Substitutions in a nanobody against a CXXX repeat peptide modification system protein

The target is the CXXX repeat peptide modification system protein from Eubacteriales, and the sequence used may be one domain of it: MMNHIKVGKVTVAEKNFMLPIYNRRASLEELILTVSEKVHPDLYGKINNDLASTRIEYDNWWQKMQQKYSWKVNQNGYWIMDFNTCEVMLNEECEQANV

The starting design is a nanobody, numbered here sequentially along the chain: QVQLVESGGGLVRTGGSLRLSCAASGSTSGIQFFKWYRQAPGLQREWIATIGFSGPNYYASSVEGRFTGSRENEETVYLYLNNLEPEDTAVYYCEVFVPTIGRRYWGQGTQVTVSS

Predicted complex (target, then binder):
């Protein structure tokens, strides 16, 4: 039961620019969950700062793509990109049942 | 987790304008859209706008042409309410879906009252 609607594509160069940003953001998000600010304040602060700057790069990329391509949006969707095909899909928001 | 705080509501005359804001904090990574809803007394909550980074935005037909959303930065969004009518009287809520968590978060709402 796939709720993906293809809305467009980006170029390979655009995808290649985003790929390291996407991976860095995901890695830092996982890492920060494993570090206590009370126990390791310097490490936590460094990870948090790196994550903040990486999130800015992530959002800027999506903003540039949205400005260039003007993809569709709906009430219940968000954009995802397939890094293999460079396709952008509108995925349905599904709240997870478990906490 | 994400916390959303709406502000900017108030009392205005018919034909007036307001600017609502929504500030997000916490684990906000991956949020692409801020959504605006409203709930008038005795009615169900109504979706009215979906606001992206810089456009395109999507609006309910009841507000299209009168309401305009914009994103101030990664964590703050505005909704400009123009040519307000008494029917626009409601509590206005912002909402986000965070795909990395798979959860939806709501603000506490801000009251808009439009007098005749």
């Amino acid at each position: 039961m796939m709720n993906h609607i293809k809305v467009g594509k980006v170029t390979v160069a655009e995808k290649n620019f985003m790929l390291p940003i996407y991976n860095r953001r995901a890695s830092l998000e996982e890492l920060i969950l494993t570090v206590s600010e009370k126990v390791h304040p310097d490490l936590y602060g460094k990870i948090n700062n790196d994550l903040a700057s990486t999130r800015i790069e992530y959002d800027n990329w999506w903003q540039k793509m949205q400005q260039k391509y003007s993809w569709k949006v709906n009430q219940n969707g968000y954009w995802i990109m397939d890094f293999n095909t460079c396709e952008v899909m509108l995925n349905e928001e599904c709240e997870q049942a478990n906490v | 987790q994400v916390q959303l705080v709406e502000s900017g509501g108030g009392l205005v005359r018919t034909g007036g304008s307001l600017r609502l804001s929504c500030a997000a904090s916490g684990s906000t990574s991956g949020i692409q859209f801020f959504k605006w809803y409203r709930q008038a007394p005795g009615l169900q909550r109504e979706w009215i706008a979906t606001i992206g980074f810089s456009g395109p935005n999507y609006y309910a037909s009841s507000v299209e042409g009168r309401f305009t959303g914009s994103r101030e930065n990664e964590e703050t969004v505005y909704l400009y309410l123009n040519n307000l009518e008494p029917e626009d009287t409601a509590v206005y809520y912002c909402e986000v879906f965070v795909p990395t968590i798979g959860r939806r978060y709501w603000g506490q709402g801000t009251q808009v009252t439009v007098s005749s």

Every structure and every effect on binding described here is computed by a prediction model, not measured in a laboratory.

Round 1 makes two CDR3 substitutions in the starting design, F97Y and R104V. The variant is predicted to bind more weakly, so the starting design remains the parent. In the parent, binder F97 lies against the target's Y78, E93 and C94, while binder R104 forms a salt bridge with the target's E93 and a backbone hydrogen bond to E95. The model does not place the variant reliably, so its new contacts are unknown. A likely factor is that valine, being uncharged, cannot replace arginine's salt bridge.

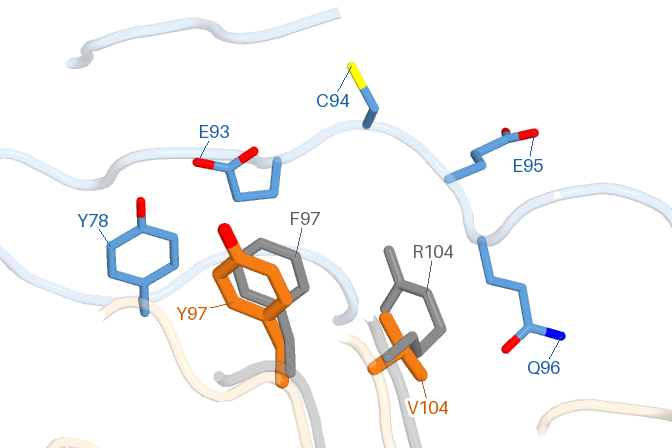
Close-up of F97Y and R104V near the target's Y78, E93, C94, E95 and Q96, with the old side chains gray, the new ones orange and the target's residues blue. Dashes in these pictures mark polar contacts in a single prediction; the description keeps to bonds found in a majority of the models.

Round 2 combines G52N and S54N in CDR2 with G102E in CDR3. Predicted affinity falls, and none of the three is kept. Binder G52 only grazes the target's Q66; S54 rests on Q63 and Q67 and hydrogen-bonds to Q67; G102 pairs backbone to backbone with Q96. The variant's own placement is uncertain. One possible reason is that asparagine adds bulk at position 52, where the parent has no side chain at all.

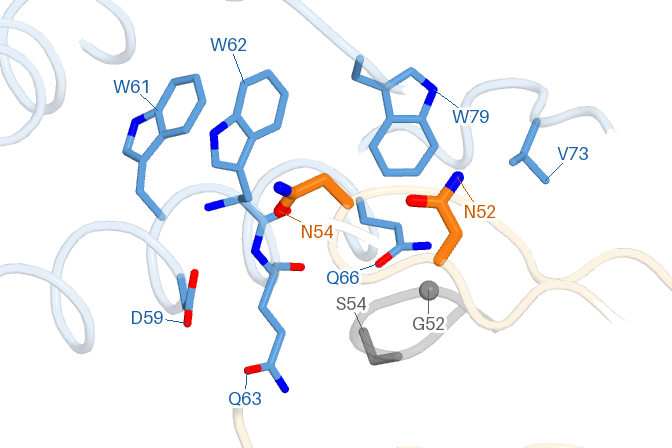
Close-up of G52N and S54N, laid onto the parent's pose, near the target's D59, W61, W62, Q63, Q66, V73 and W79.

Round 3 pairs K35E in CDR1 with F53Y in CDR2. This is a predicted loss, and the parent is unchanged. Binder K35 reaches the backbone of the target's Q75 and forms a salt bridge with E93. Binder F53 covers D59, W62 and Q63, and its backbone hydrogen-bonds to Q66. No dependable pose emerges for the variant. The charge reversal at position 35 probably hurts, since glutamate would repel the target's E93 where lysine attracts it.

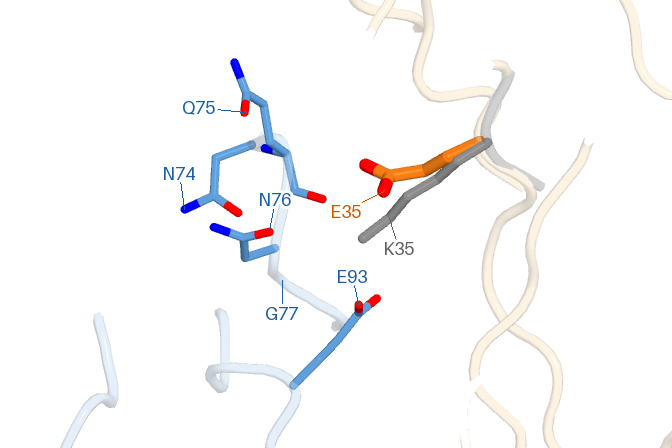
Close-up of K35E, laid onto the parent's pose, near the target's N74, Q75, N76, G77 and E93.

Round 4 brings together K35I, T50N and S54T. The trio is expected to reduce affinity and is not carried forward. Binder T50 has only slight contact with the target's V73, N74 and Q75, and S54 keeps the Q63 and Q67 contacts already described. The larger stake is again at K35: isoleucine has neither the charge to pair with E93 nor a polar group to hydrogen-bond with Q75. That is an inference, because the model gives no trustworthy view of the new interface.

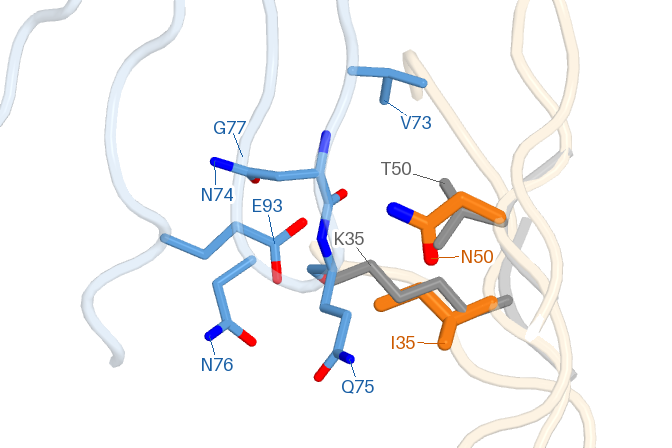
Close-up of K35I and T50N, laid onto the parent's pose, near the target's V73, N74, Q75, N76, G77 and E93.

Round 5 tests F53H in CDR2 alongside P99L in CDR3. The pair is predicted to diminish binding, leaving the parent as it was. Binder F53 sits over the target's D59, W62 and Q63, while binder P99 touches Y78. The replacements cannot be located with confidence. Histidine is smaller and more polar than phenylalanine, so it may cover W62 less well; the effect of P99L cannot be separated from it.

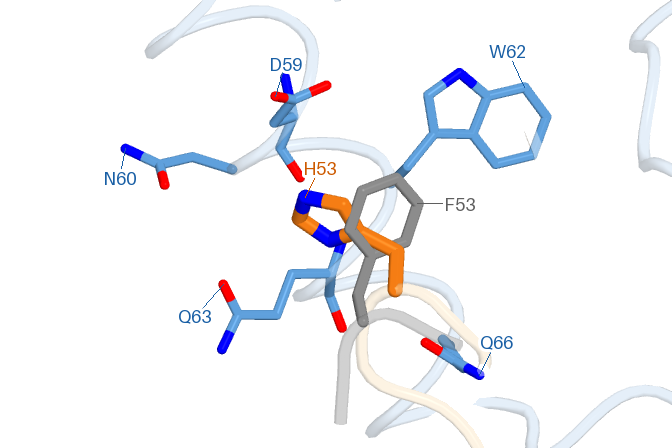
Close-up of F53H, laid onto the parent's pose, near the target's D59, N60, W62, Q63 and Q66.

Round 6 introduces S29Y and Q32Y in CDR1 and G52L in CDR2. Predicted affinity drops, and all three are set aside. Binder S29 hydrogen-bonds to the target's R25 and E29 and touches R55; Q32 rests on Y78 and W79 and hydrogen-bonds through its side chain to the backbone of W79. How the variant would sit is unclear. As with asparagine in round 2, a side chain at position 52 may crowd the surface near Q66.

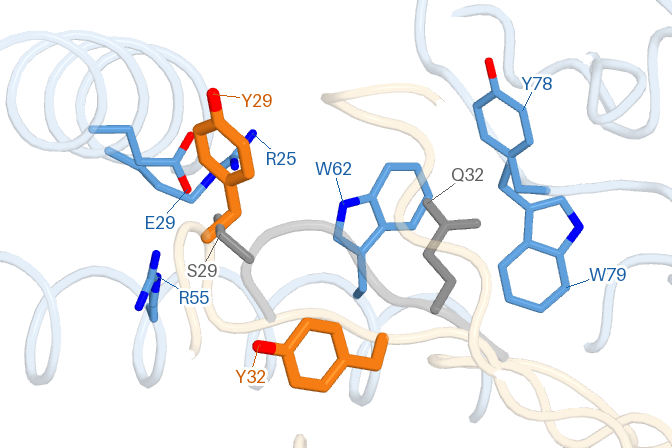
Close-up of S29Y and Q32Y, laid onto the parent's pose, near the target's R25, E29, R55, W62, Y78 and W79.

Round 7 joins S54T and G55Q in CDR2 with G102E in CDR3. A large gain in affinity is predicted, and all three substitutions enter the new parent. The binder shifts on the target. T54 now lies against W62 and W79, with its side chain hydrogen-bonded to the backbone of W79 and its own backbone to Q66. Q55 keeps the glycine's backbone bond to Q66, while its side chain packs against V73, Y78 and W79 and hydrogen-bonds to the backbone of N74 and G77. E102 reaches the backbone of M1.

Elsewhere, binder F33 and K35 gain contacts with N76 and T50 bonds to the backbone of Q75, while S29 loses R55 and Q32 loses W79. Glutamine's long polar side chain plausibly helps, as glycine has none to offer, but the three substitutions are not separated.

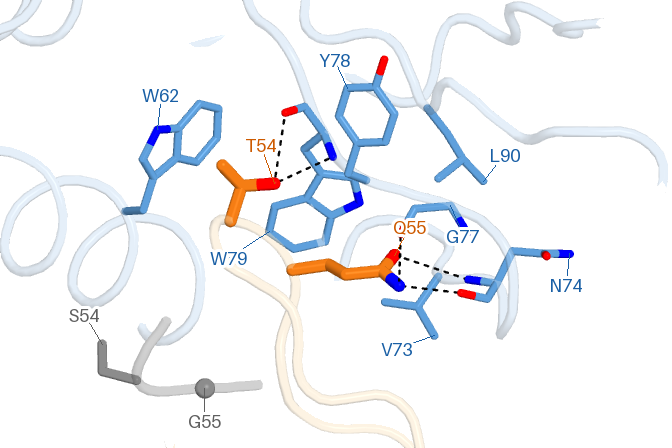
Close-up of S54T and G55Q, with the old binder laid onto the new pose, near the target's W62, V73, N74, G77, Y78, W79 and L90.

Round 8 applies F53H and P56V to this new parent. The variant is predicted to bind much more weakly, and neither change is retained. After the shift, binder F53 has only marginal contact with the target's D59 and W62, whereas P56 packs against Q66, V73 and W79. The model is unsure where the variant sits. Valine is nonpolar like proline, so the lost contacts alone do not explain so large a fall.

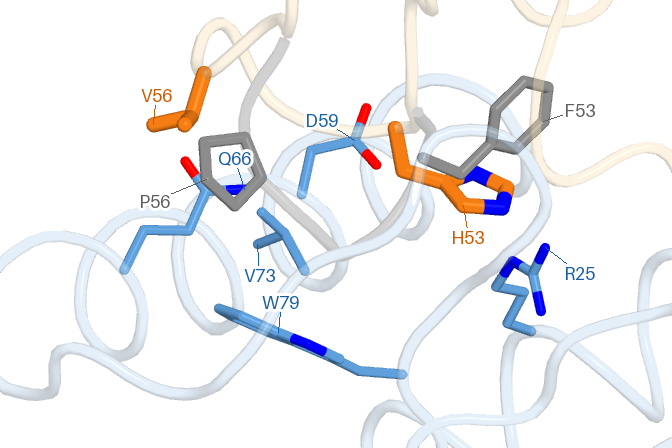
Close-up of F53H and P56V, laid onto the parent's pose, near the target's R25, D59, Q66, V73 and W79.

Round 9 couples F53L with F97H. Affinity is predicted to fall, so both phenylalanines stay. L53 finds a contact with the target's Y58. H97 packs on E93 and hydrogen-bonds to it, but loses the contact with M2 that F97 makes in the parent. The polar bond apparently does not make up for that lost nonpolar contact, though the share of F53L is unknown.

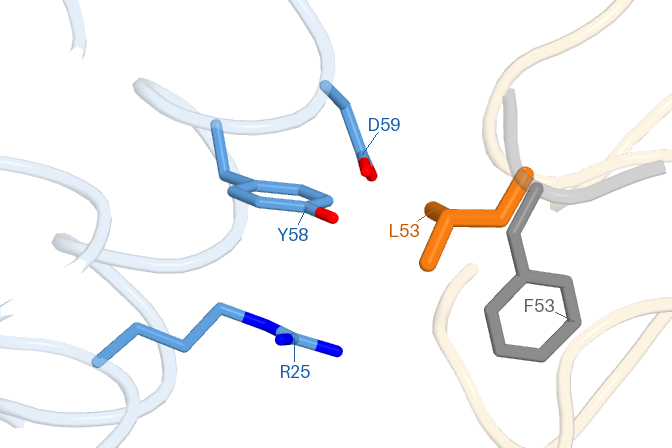
Close-up of F53L near the target's R25, Y58 and D59.

Round 10 substitutes three positions at once: F33W, T54Y and P56T. A steep predicted loss follows, and the parent stands. Binder F33 packs on the target's N76, G77 and Y78, T54 on W62 and W79, and P56 on Q66, V73 and W79. None of these contacts can be confirmed in the variant. Tyrosine is much larger than threonine and may not fit between binder and target at position 54.

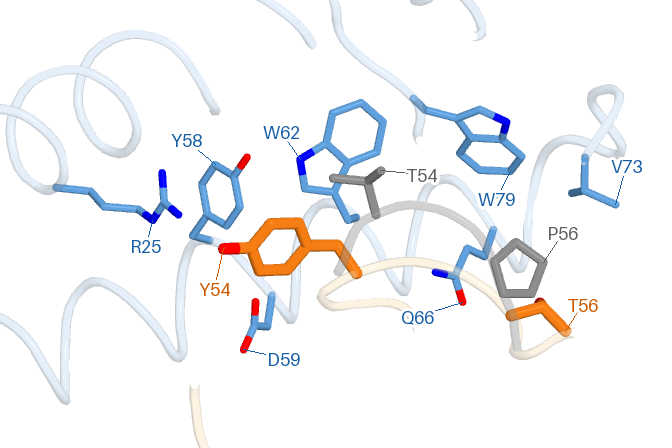
Close-up of T54Y and P56T, laid onto the parent's pose, near the target's R25, Y58, D59, W62, Q66, V73 and W79.

Round 11 changes T54D, Q55R and E102N, the same three positions as round 7. Binding is predicted to be far weaker, and T54, Q55 and E102 are kept. The variant has no well-defined placement. Aspartate and arginine would put charge beside the target's W62, Y78 and W79, where T54 and Q55 bring neutral side chains; this is a plausible cost. Nothing isolates the effect of losing E102's bond to M1.

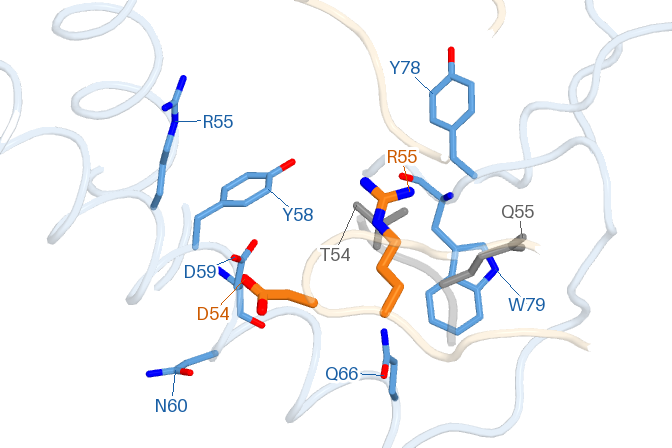
Close-up of T54D and Q55R, laid onto the parent's pose, near the target's R55, Y58, D59, N60, Q66, Y78 and W79.

Round 12 sets F97M and P99L together in CDR3. Predicted affinity is essentially unchanged, and the substitutions are not carried forward. M97 still packs on the target's E93 but gives up M2, which L99 picks up while keeping Y78. Binder F33 loses its contact with G77. The nonpolar contact with M2 passes from one position to the other, which may be why the balance holds.

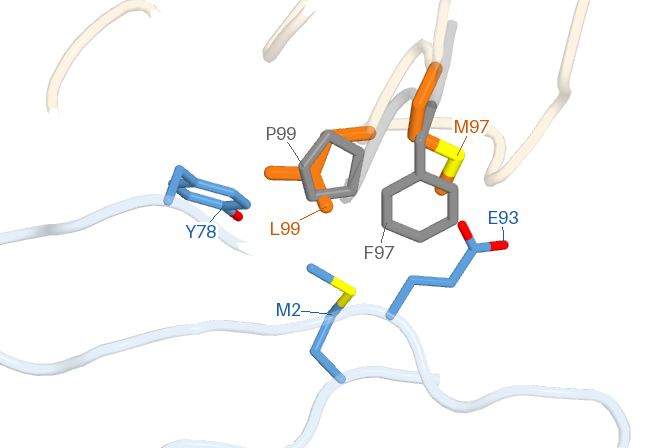
Close-up of F97M and P99L near the target's M2, Y78 and E93.

Round 13 pairs Q32F in CDR1 with F97N in CDR3. The result is a large predicted loss, and the parent persists. Binder Q32 packs on the target's Y78, and F97 on M2 and E93. The variant's interface is not resolved. Asparagine is small and polar, so it is poorly suited to replace phenylalanine against M2; whether Q32F also does harm is not shown.

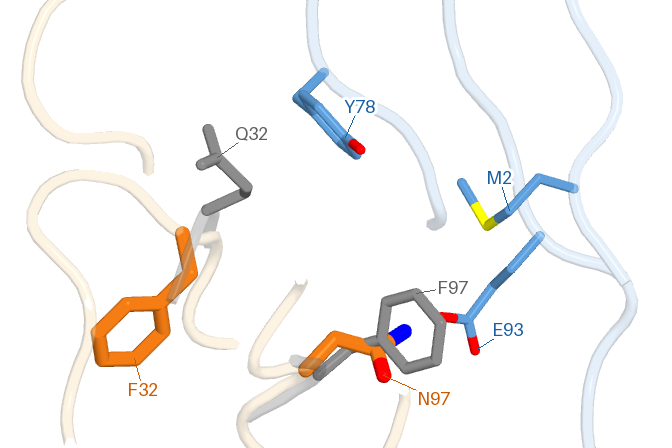
Close-up of Q32F and F97N, laid onto the parent's pose, near the target's M2, Y78 and E93.

Round 14 alters F33Y, Q55G and R104K. The trio is expected to reduce affinity sharply and is dropped. The binder takes up a different pose, in which Y33 packs on the target's S53 and I56, and neither G55 nor K104 holds a lasting contact with the target. Glycine removes the side chain that bonds to N74 and G77, which may help to release the binder from its former site.

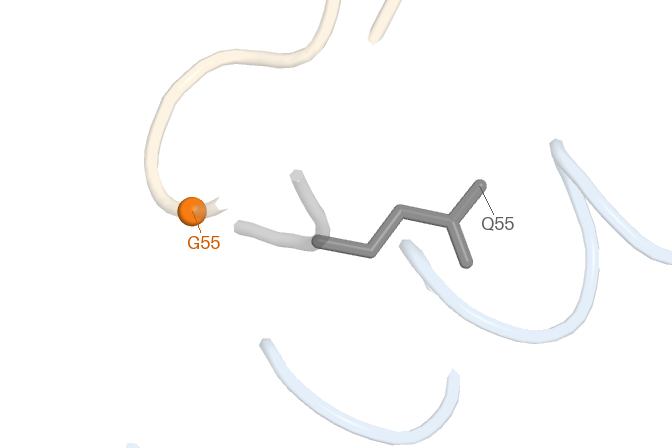
Close-up of Q55G, with the old binder laid onto the new pose and no target residue close enough to be drawn.

Round 15 places T54S beside Q55P in CDR2. Predicted affinity falls heavily, and threonine and glutamine remain. The variant's position is left in doubt. Proline's side chain has no polar group, so it cannot make glutamine's hydrogen bonds to the backbone of the target's N74 and G77. Serine is a milder change, but its contribution is not separated.

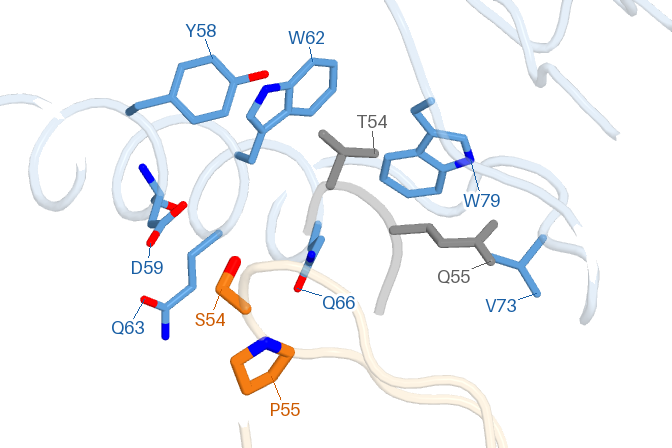
Close-up of T54S and Q55P, laid onto the parent's pose, near the target's Y58, D59, W62, Q63, Q66, V73 and W79.

Round 16 repeats Q55P, now with F33L. Again the variant is predicted to bind far more weakly, and the parent is kept. Binder F33 packs on the target's N76, G77 and Y78; leucine is nonpolar too, but not aromatic. No firm pose is available. The loss of glutamine's polar side chain remains a reasonable explanation, shared with round 15.

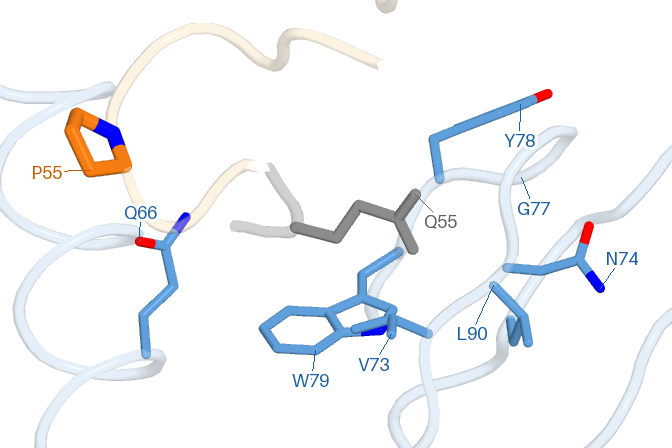
Close-up of Q55P, laid onto the parent's pose, near the target's Q66, V73, N74, G77, Y78, W79 and L90.

Round 17 shortens three side chains with F33T, K35N and Q55S. A large drop in affinity is predicted, and none is adopted. In the parent, F33 covers N76, G77 and Y78, K35 hydrogen-bonds to N76, and Q55 spans V73 to W79. The new arrangement cannot be read with confidence. The smaller replacements probably reach less of the target.

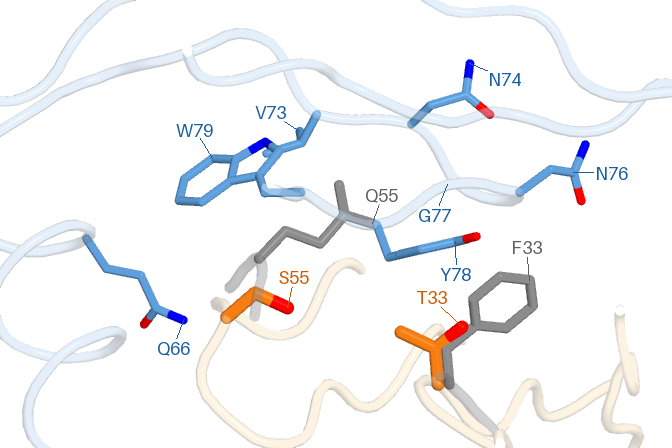
Close-up of F33T and Q55S, laid onto the parent's pose, near the target's Q66, V73, N74, N76, G77, Y78 and W79.

Round 18 unites S29L in CDR1 with P99A in CDR3. The pair is predicted to boost binding, and both substitutions join the parent. S29 has no steady contact with the target before the change; L29 packs on the target's E29 and L33. A99 keeps the contact with Y78 that P99 makes. The new nonpolar contact with L33 is the likelier source of the gain, though P99A is not tested alone.

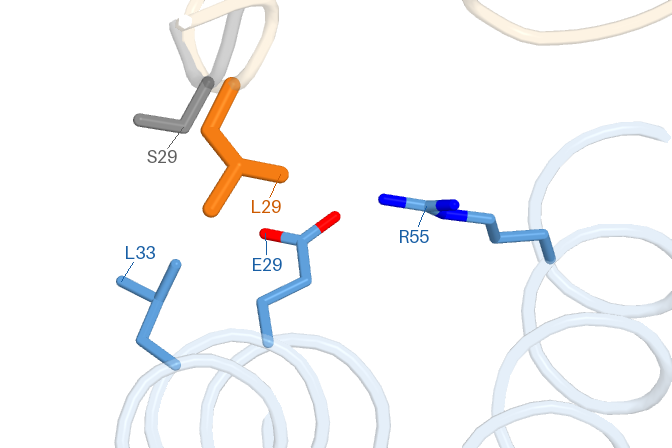
Close-up of S29L near the target's E29, L33 and R55.

The best design overall is therefore the product of round 18, which carries S29L, S54T, G55Q, P99A and G102E and is predicted to bind far more tightly than the starting design: QVQLVESGGGLVRTGGSLRLSCAASGSTLGIQFFKWYRQAPGLQREWIATIGFTQPNYYASSVEGRFTGSRENEETVYLYLNNLEPEDTAVYYCEVFVATIERRYWGQGTQVTVSS

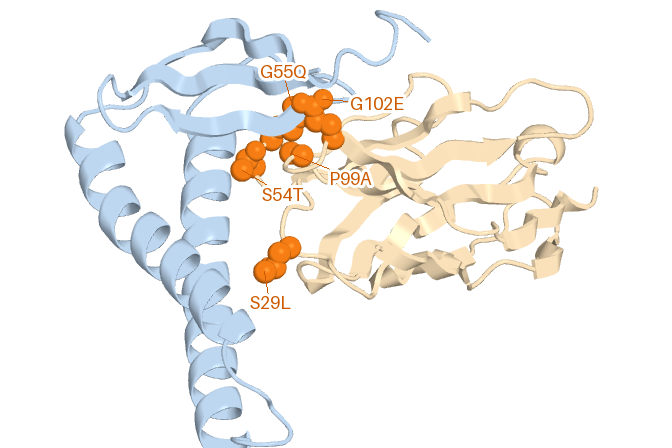
The whole final complex, with the target pale blue, the binder pale orange and the side chains that differ from the start shown as orange spheres.

The predictions favor a binder whose CDR2 fits closely against the target's W62, Q66 and the stretch from V73 to W79. Position 55 favors a long, neutral, polar side chain: glutamine does well, while glycine, arginine, proline and serine all appear in losing combinations. Position 54 favors threonine, small and able to hydrogen-bond, over serine, tyrosine or aspartate in this pose. Proline is favored at 56, phenylalanine at 33 and 53, and glycine at 52, although their replacements always came with other changes.

Near the target's E93, the predictions favor arginine at 104 and lysine at 35, and advise against a negative charge at 35. Position 97 favors a nonpolar side chain that can meet M2 or E93: phenylalanine or methionine rather than histidine or asparagine. Position 99 accepts alanine, and leucine in one pairing. Leucine at 29 suits the nonpolar L33, and glutamate at 102 can reach M1, though it gained only in company with T54 and Q55. Above all, the predictions caution against bulk or charge at 54 and against losing glutamine's reach at 55.